# Fitting a minibinder to a helical face of a nitrilase-family protein

An asparagine stands near the end of one of this target's helices, a polar side chain beside an oily patch of leucine and phenylalanine. The target is a nitrilase/cyanide hydratase and apolipoprotein N-acyltransferase from Desulfurobacteriaceae, possibly just one domain of it, and the binder is a 91-residue minibinder. Every structure and outcome here comes from computation, not from a bench measurement.

Target sequence: MEGNSLKKSFKAYAVQFETVTGKFERNYSRFLTFLNLCEKGSLVVIPEVFLTGFYYEDIESAARFSERIVSELLEFSKGLELTLVYTVIEKINNKFFNSVQVIDKGRLLLSRPKIKLFAPMDEDKYFVAGSEKDLKLVETSIGVIAPVICFELRFSEIFLELLKNGAEIFTVSAQWGKARKEHWKVLTSARAIETQRFLVASNGIGEMAGNSIIVDPWGRILSSAGESEGIISGRIDLSVIKQVERKLPMGR

Starting binder: MSSSSSDRLRRLVAILFEKLLESRNADAAHKFYRRNSGKLGKKVRKALEKLIRAVEKKKSVYTIFIAQRELTQLLRQSDKNGDDDFVFFSR

Backbone model:
């Protein structure tokens, strides 16, 4: 009965803009200008910590702002029938996490911490890492979404575990630096190809590499950004997954 | 209205929207309206007035966003057929 009761074809967007660390209201206002361009019923993938950046100077204020904005995002998601995937700084029991969240049609369906923290950016000093038990995906109105956070892109075992658990669409929310741009470009395509699943990856710009991308299960690039601010879109048809699996059976 | 004028107005309106959300103050919107109202069609002008009043009445971010969305849609209709796969939106 799966698939027949779910939306089979929908628009996916990846938002690409510069998050200015510490400029909370400016970042949110800028994001909303892009959200305004998304059609109803869409998937919208958004960069890592898009609201605050990695704002360690007053991480409590970042978490508080993020919590307030998430409640507003529920309203947007309900009113525009959107599925939103992003990360925020989250406070739980006096600890701070970089958490990926999935909102679907006004309901927060998933919140999980980043499992692979990026030490060169001091994440391990300010955030608590998740464990393997926190690695989760979620069934949504538009399919089974498996969210992945930035540095986690480098770990193929994360993708394979999520694939085993039923992933149809991988999302990547990132702040991936310019120095490793070519790794970003190769890894995003490779993860879609190896899993025979859709991938929607959203990255920042400025000091970040941009190059947000939407890839289908055969590795076709449905849309890609350069390094400029913008939003990219592509149409996801989940039936392509079965077509690709029949075209090149991998024995899974 | 020509497509290049419409593109310019859409960019200005996006910049205006950002400022309205940050400041929660309609002054920039009133200046924009005064400067551009003679260049706007009736539907666009009415949508902009709705946006201004939503800010002045301190309506929710969602309500202000929906008013902005209506304005953006009207400017797109004067422009082109359908949506693009990739949209650049710079200041």
């Amino acid at each position: 009965m799966e698939g027949n009761s779910l939306k089979k074809s929908f628009k996916a967007y990846a938002v690409q803009f510069e998050t200015v660390t510490g400029k909370f209201e400016r970042n949110y206002s800028r994001f909303l200008t892009f959200l305004n361009l998304c059609e109803k019923g869409s998937l919208v993938v958004i960069p890592e910590v898009f609201l605050t950046g990695f704002y360690y100077e007053d991480i409590e204020s970042a978490a508080r702002f993020s919590e307030r904005i998430v409640s507003e995002l529920l309203e947007f998601s309900k009113g525009l029938e959107l599925t939103l995937v992003y990360t925020v700084i989250e406070k739980i029991n006096n600890k701070f996490f970089n958490s990926v969240q999935v909102i679907d049609k006004g309901r927060l369906l998933l919140s999980r911490p980043k499992i692979k923290l990026f030490a060169p950016m001091d994440e391990d000093k300010y955030f608590v890492a998740g464990s393997e038990k926190d690695l989760k995906l979620v069934e949504t109105s538009i399919g089974v979404i498996a969210p992945v956070i930035c540095f986690e892109l480098r770990f193929s075992e994360i993708f394979l575990e999520l694939l085993k658990n039923g992933a149809e669409i991988f999302t990547v929310s990132a702040q991936w630096g310019k120095a490793r741009k070519e790794h970003w470009k190769v890894l995003t395509s490779a993860r879609a190809i190896e899993t025979q699943r859709f991938l929607v990856a959203s990255n920042g710009i400025g000091e970040m590499a941009g190059n947000s991308i939407i890839v289908d299960p055969w590795g076709r690039i449905l849309s890609s950004a350069g390094e400029s601010e913008g939003i990219i879109s592509g149409r996801i048809d989940l039936s392509v997954i079965k077509q690709v699996e029949r075209k090149l059976p991998m024995g899974r | 209205m020509s497509s290049s004028s419409s593109d310019r107005l859409r960019r200005l309106v996006a910049i205006l929207f950002e400022k309205l959300l940050e400041s929660r103050n309609a002054d920039a919107a009133h200046k924009f309206y005064r400067r551009n109202s003679g260049k706007l069609g009736k539907k666009v002008r009415k949508a902009l007035e709705k946006l201004i009043r939503a800010v002045e009445k301190k309506k929710s971010v969602y309500t202000i966003f929906i008013a902005q969305r209506e304005l953006t849609q009207l400017l797109r209709q004067s422009d082109k057929n359908g949506d693009d796969d990739f949209v650049f939106f710079s200041r």

That asparagine is the target's Asn36. The binder's fourth helix covers it and the neighboring patch, its first helix lies near target Ser29 and Arg30, and its tail reaches target Phe34 and Ile231. Each trial changes the baseline, meaning the best binder so far.

## The first helix and the tail

Trial 1 changes glutamate 22 to aspartate and aspartate 83 to histidine. Binder Glu22 rests against target Arg26, while Asp83 has no lasting partner. With these substitutions, the binder is predicted to grip the target worse. Neither new residue holds a contact. Aspartate may be too short to reach the target, though His83 could share the blame.

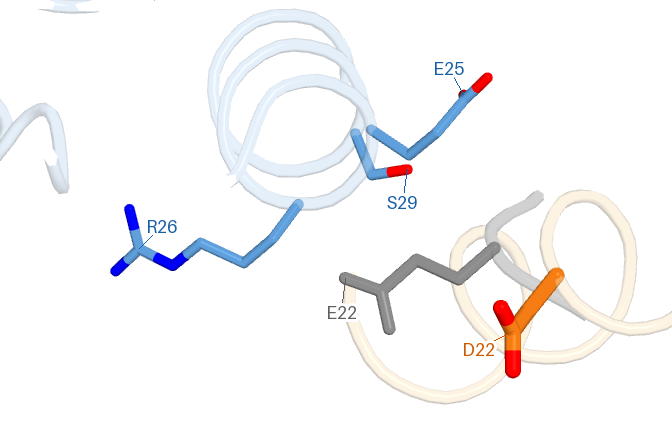
Glutamate 22 to aspartate near target Glu25, Arg26 and Ser29, with the old side chain gray, the new one orange and target residues blue. In every panel, a dashed line is a polar contact in that particular model; some don't hold up in repeat predictions, and the text doesn't count them.

Trial 2 examines glutamate 22 to glutamine alone, at the same spot against target Arg26. Predicted binding is essentially unaffected, and the baseline stays. Gln22 leans on target Ser29 instead. Glutamine keeps the length and drops the charge, so reach may matter more than charge here.

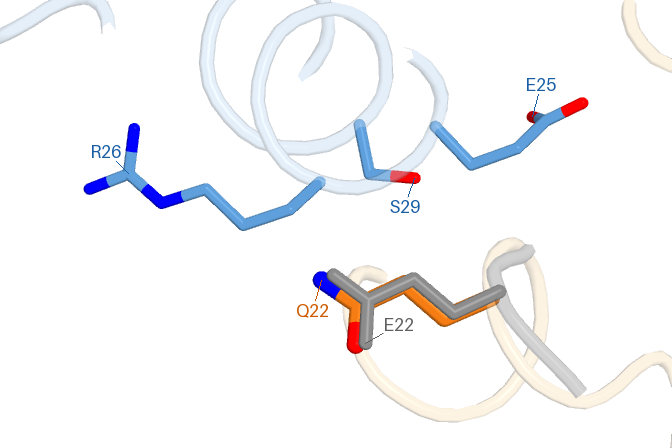
Glutamate 22 to glutamine, with target Glu25, Arg26 and Ser29.

Trial 3 changes phenylalanine 89 to leucine, replacing a tail residue that lies on target Phe34. The variant behaves in the model as a binder equivalent to the baseline and is not kept. Leu89 touches target Thr33, and its backbone hydrogen-bonds to target Arg30. These contacts may offset the lost aromatic pairing.

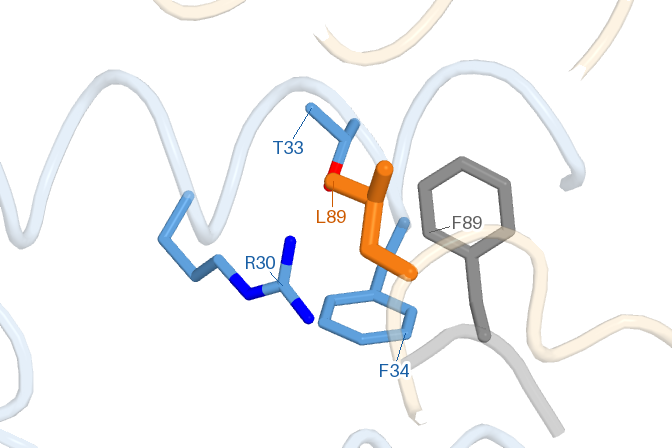
Phenylalanine 89 to leucine, with target Arg30, Thr33 and Phe34.

Trial 4 changes aspartate 83 to glycine and aspartate 85 to glutamate. Neither aspartate has a stable hold on the target. Here's my read on the prediction: probably no real difference in affinity, so the baseline stands. The replacements find no partners either.

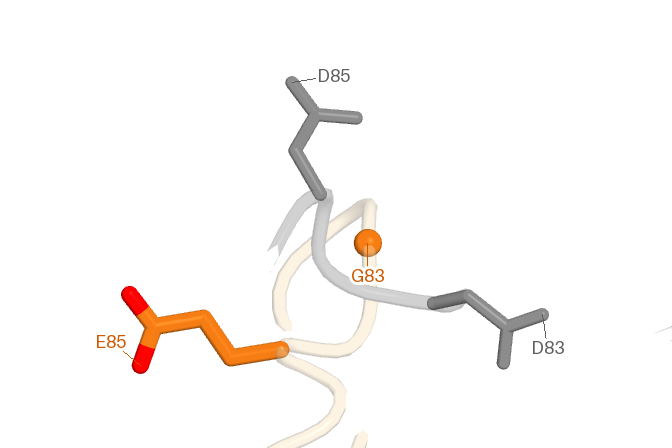
Aspartate 83 to glycine and aspartate 85 to glutamate, with the old binder overlaid on the new pose and no target residue near enough to draw.

Trial 5 changes aspartate 85 to leucine and valine 87 to tyrosine. Asp85 is unengaged, while Val87 forms a backbone-to-backbone hydrogen bond with target Ile231. With both substitutions, the modelled grip is about the same, and neither is kept. Leu85 and Tyr87 make no persistent contact, which suggests that the backbone bond is dispensable.

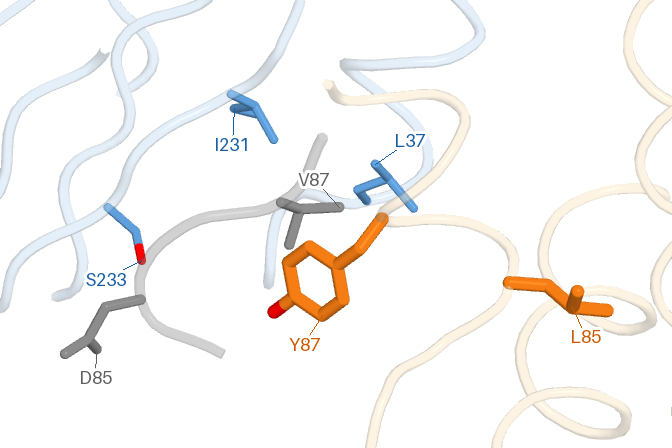
Valine 87 to tyrosine and aspartate 85 to leucine, with target Leu37, Ile231 and Ser233.

## The hydrophobic patch and Asn36

Trial 6 examines glutamate 18 to phenylalanine, phenylalanine 65 to methionine and arginine 69 to alanine. Binder Glu18 touches target Ser29 and forms a salt bridge with Arg30. Phe65 nestles among the target's Leu32, Leu35, Asn36, Phe76 and Leu80. Arg69 lies along target Asn36 and Leu80 and hydrogen-bonds to the backbone of Asn36 and Cys38.

Predicted binding is diminished, and the set is dropped. Phe18 meets target Thr33 but cannot form the salt bridge. Met65 keeps most of the patch and adds a backbone hydrogen bond to Asn36, yet loses Leu80. Ala69 only grazes the target. The missing polar bonds are a plausible cause, but no single substitution can be blamed.

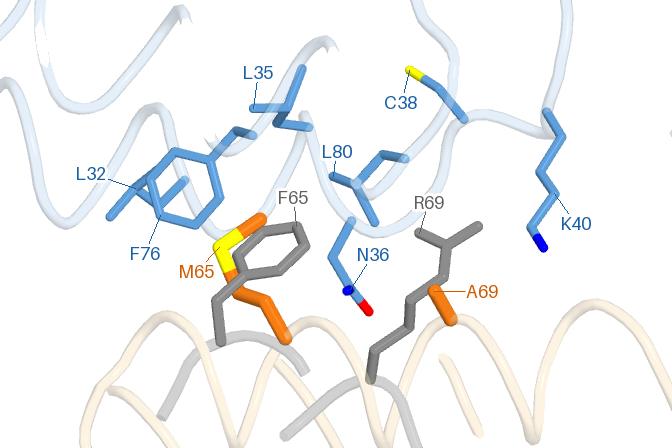
Phenylalanine 65 to methionine and arginine 69 to alanine, with target Leu32, Leu35, Asn36, Cys38, Phe76 and Leu80.

Trial 7 changes glutamate 18 to leucine, leucine 21 to phenylalanine and phenylalanine 65 to methionine. Glu18 and Phe65 start with the contacts just described, and Leu21 sits against target Ser29 and Leu32. The variant is computed to be a severely compromised binder and is discarded. The model finds no placement it trusts, so there are no new contacts to interpret. Like trial 6, it gives up both the salt bridge and the ring at 65, so either could matter, as could crowding by Phe21.

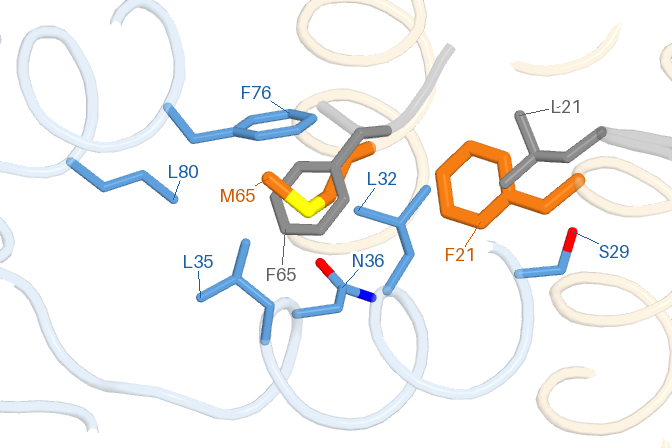
Phenylalanine 65 to methionine and leucine 21 to phenylalanine, with target Ser29, Leu32, Leu35, Asn36, Phe76 and Leu80.

Trial 8 changes arginine 69 to histidine and serine 90 to leucine. Arg69 bonds to the target backbone at Asn36 and Cys38, while Ser90 has no regular partner. My read on the prediction is a probable gain in affinity, and this becomes the baseline.

The pose shifts. His69 keeps hydrogen bonds to target Asn36 and Cys38, along with contact to Leu80. Leu90 settles on target Phe34 and pairs its backbone with that of Glu229, while binder Phe17 and Gln68 now reach Asn36. A hydrophobic foothold for the tail could explain the gain, though the substitutions arrive together.

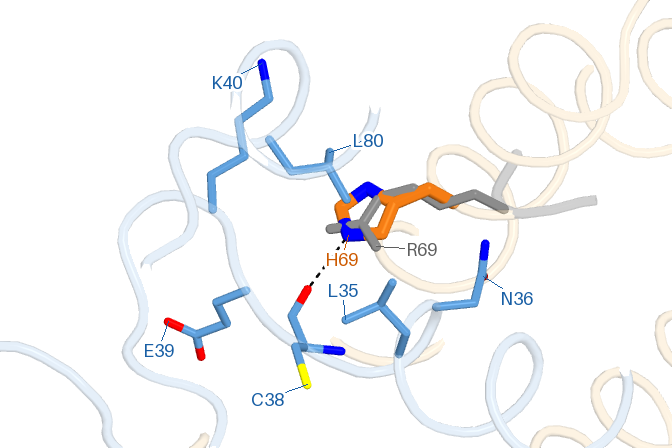
Arginine 69 to histidine, with target Leu35, Asn36, Cys38, Glu39, Lys40 and Leu80.

## The fourth helix and the loop beyond it

Trial 9 changes tyrosine 62 to phenylalanine, glutamine 68 to phenylalanine and aspartate 83 to glycine. Binder Tyr62 lies on target Glu75 and Phe76, and Gln68 on Asn36. In this baseline, Asp83 forms a salt bridge and a backbone hydrogen bond with target Lys11, but also sits near the like-charged Glu39.

With these substitutions, the binder is expected to grip the target better, and all three carry forward. Both phenylalanines keep their predecessors' partners, while Gly83 lets go of the target. Less polar side chains may be easier to bury, and glycine removes a possible repulsion, but the contacts do not single out a cause.

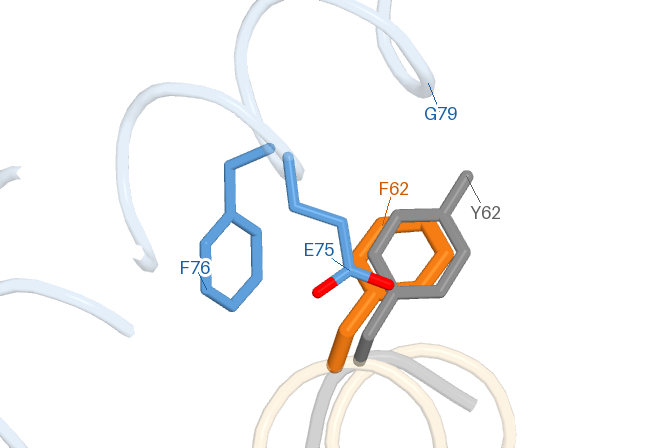
Tyrosine 62 to phenylalanine, with target Glu75, Phe76 and Gly79.

Trial 10 examines valine 61 to asparagine and histidine 69 to asparagine. Val61 fits against target Tyr28, Glu72 and Phe76, and His69 hydrogen-bonds to Asn36. Modelled binding is weakened, so the baseline holds. Asn69 preserves the bonds to Asn36. Asn61 gains a hydrogen bond to Glu72 but leaves both aromatic rings, suggesting that a polar bond is poor compensation for hydrophobic packing here.

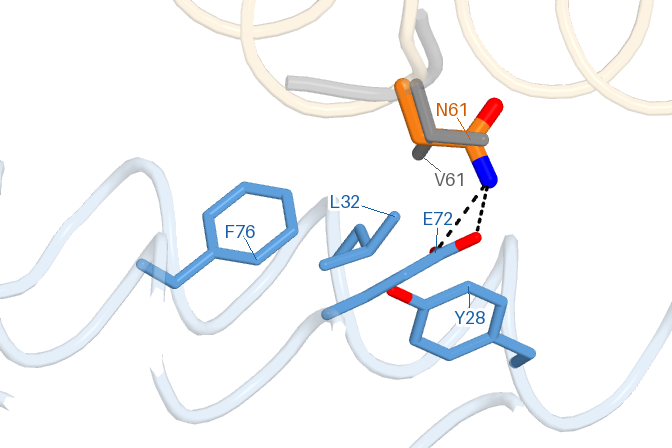
Valine 61 to asparagine, with target Tyr28, Leu32, Glu72 and Phe76.

Trial 11 changes aspartate 84 to glutamate, at a loop position with no settled target contact. The variant is predicted to match the baseline and is not adopted. The longer acid also finds no partner.

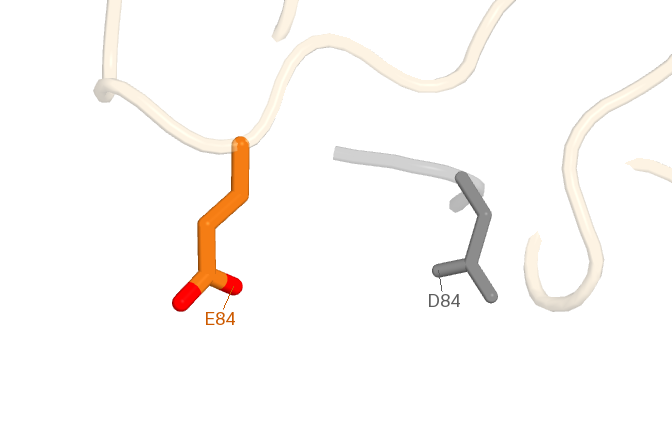
Aspartate 84 to glutamate, with the old binder overlaid on the new pose and no target residue within drawing range.

Trial 12 changes phenylalanine 62 to leucine, phenylalanine 65 to alanine and isoleucine 66 to valine. Binder Phe62 covers target Glu75 and Phe76, Phe65 contacts Leu32, Asn36, Phe76 and Leu80, and Ile66 just brushes Leu80. I read the prediction as a probable large loss in affinity, and the set is rejected. No reliable pose emerges. Every side chain shrinks, which likely leaves the patch underfilled. Ala65 is the natural suspect, but it is not tested alone.

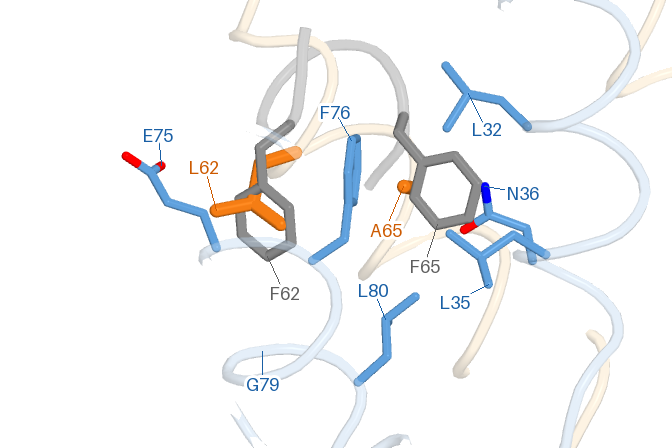
Phenylalanine 65 to alanine and phenylalanine 62 to leucine, with target Leu32, Leu35, Asn36, Glu75, Phe76 and Leu80.

Trial 13 changes histidine 69 to arginine, restoring the starting residue. In this baseline, the histidine hydrogen-bonds only to target Asn36. With arginine, the binder is predicted to grip the target better, and it becomes the baseline.

Arg69 bonds to the backbone of both Asn36 and Cys38 and lies against Asn36 and Leu80. Its long, flexible side chain seems suited to crossing the patch's edge and donating hydrogen bonds beyond it. This also hints that trial 8 owed its gain to Leu90, although the surrounding sequence has since changed.

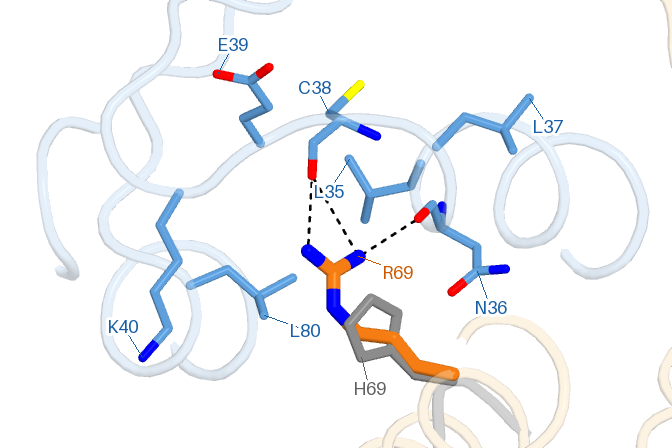
Histidine 69 to arginine, with target Leu35, Asn36, Leu37, Cys38, Glu39 and Leu80.

Trial 14 examines isoleucine 66 to tyrosine and phenylalanine 86 to leucine. Ile66 skims target Leu80, and Phe86 has no consistent contact. Computed binding is diminished, and neither is kept. Tyr66 presses more fully on Leu80, and Leu86 grazes target Ile231. However, binder Glu18 loses target Thr33, and Glu22 loses a hydrogen bond to Ser29. Extra bulk under the fourth helix may unseat the first, though Leu86 could also contribute.

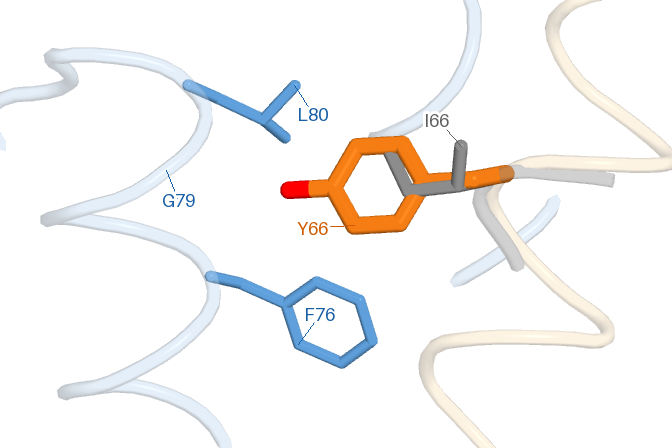
Isoleucine 66 to tyrosine, with target Phe76, Gly79 and Leu80.

Trial 15 revisits aspartate 84 to glutamate, with Asp84 still free of the target. The variant behaves in the model much like the baseline, which stays. Glu84 again makes no lasting contact.

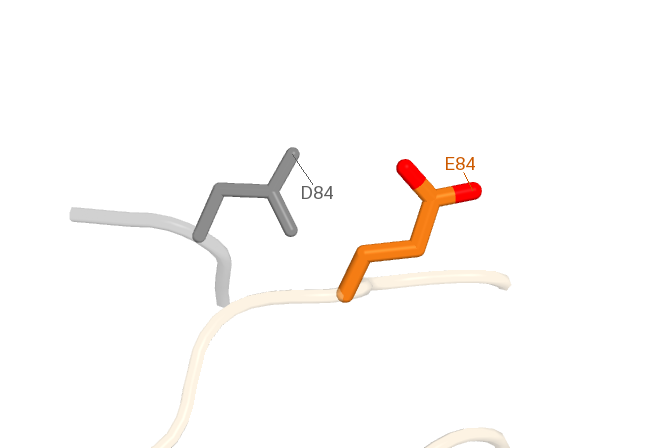
Aspartate 84 to glutamate, shown by overlaying the old binder on the new pose, with no target residue close enough to appear.

## What this target wants

The best design comes from trial 13. It differs from the start at Phe62, Phe68, Gly83 and Leu90, and is predicted to bind far better, with a confidently modelled interface.

Final binder: MSSSSSDRLRRLVAILFEKLLESRNADAAHKFYRRNSGKLGKKVRKALEKLIRAVEKKKSVFTIFIAFRELTQLLRQSDKNGGDDFVFFLR

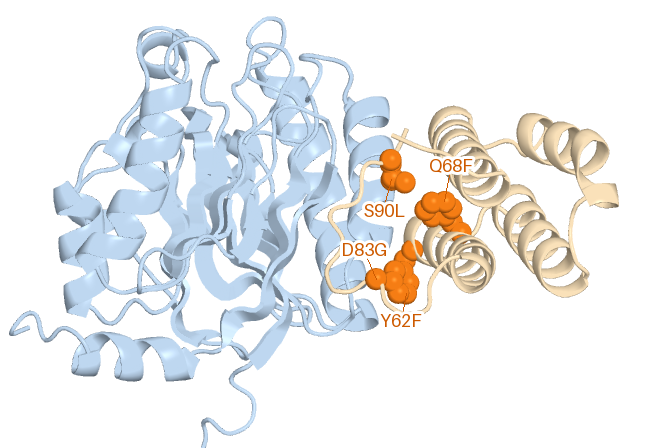
The final complex, with the target pale blue, the binder pale orange and side chains that differ from the start as orange spheres.

The predictions favor a well-filled hydrophobic patch around target Phe76. Binder Phe65 sits at its center, flanked by Val61 and Phe62. Around target Asn36, they favor arginine over histidine at binder position 69, reaching the backbone of Asn36 and Cys38. Binder Phe68 rests on Asn36, and Thr72 hydrogen-bonds to it.

On the binder's first helix, the favored design keeps hydrophobic Phe17 against target Leu32 and Thr33, Leu21 against Ser29, and an acid at 18 paired with Arg30. Position 22 appears to need a long polar side chain, charged or not. The tail tolerates more variety, and its contacts come and go: even Leu90 has no steady partner in the final model.

The predictions argue against replacing Phe65, removing the charge at 18, making 61 polar, shortening 22 or enlarging 66. Each of those changes comes bundled with others, so they are cautions rather than isolated effects.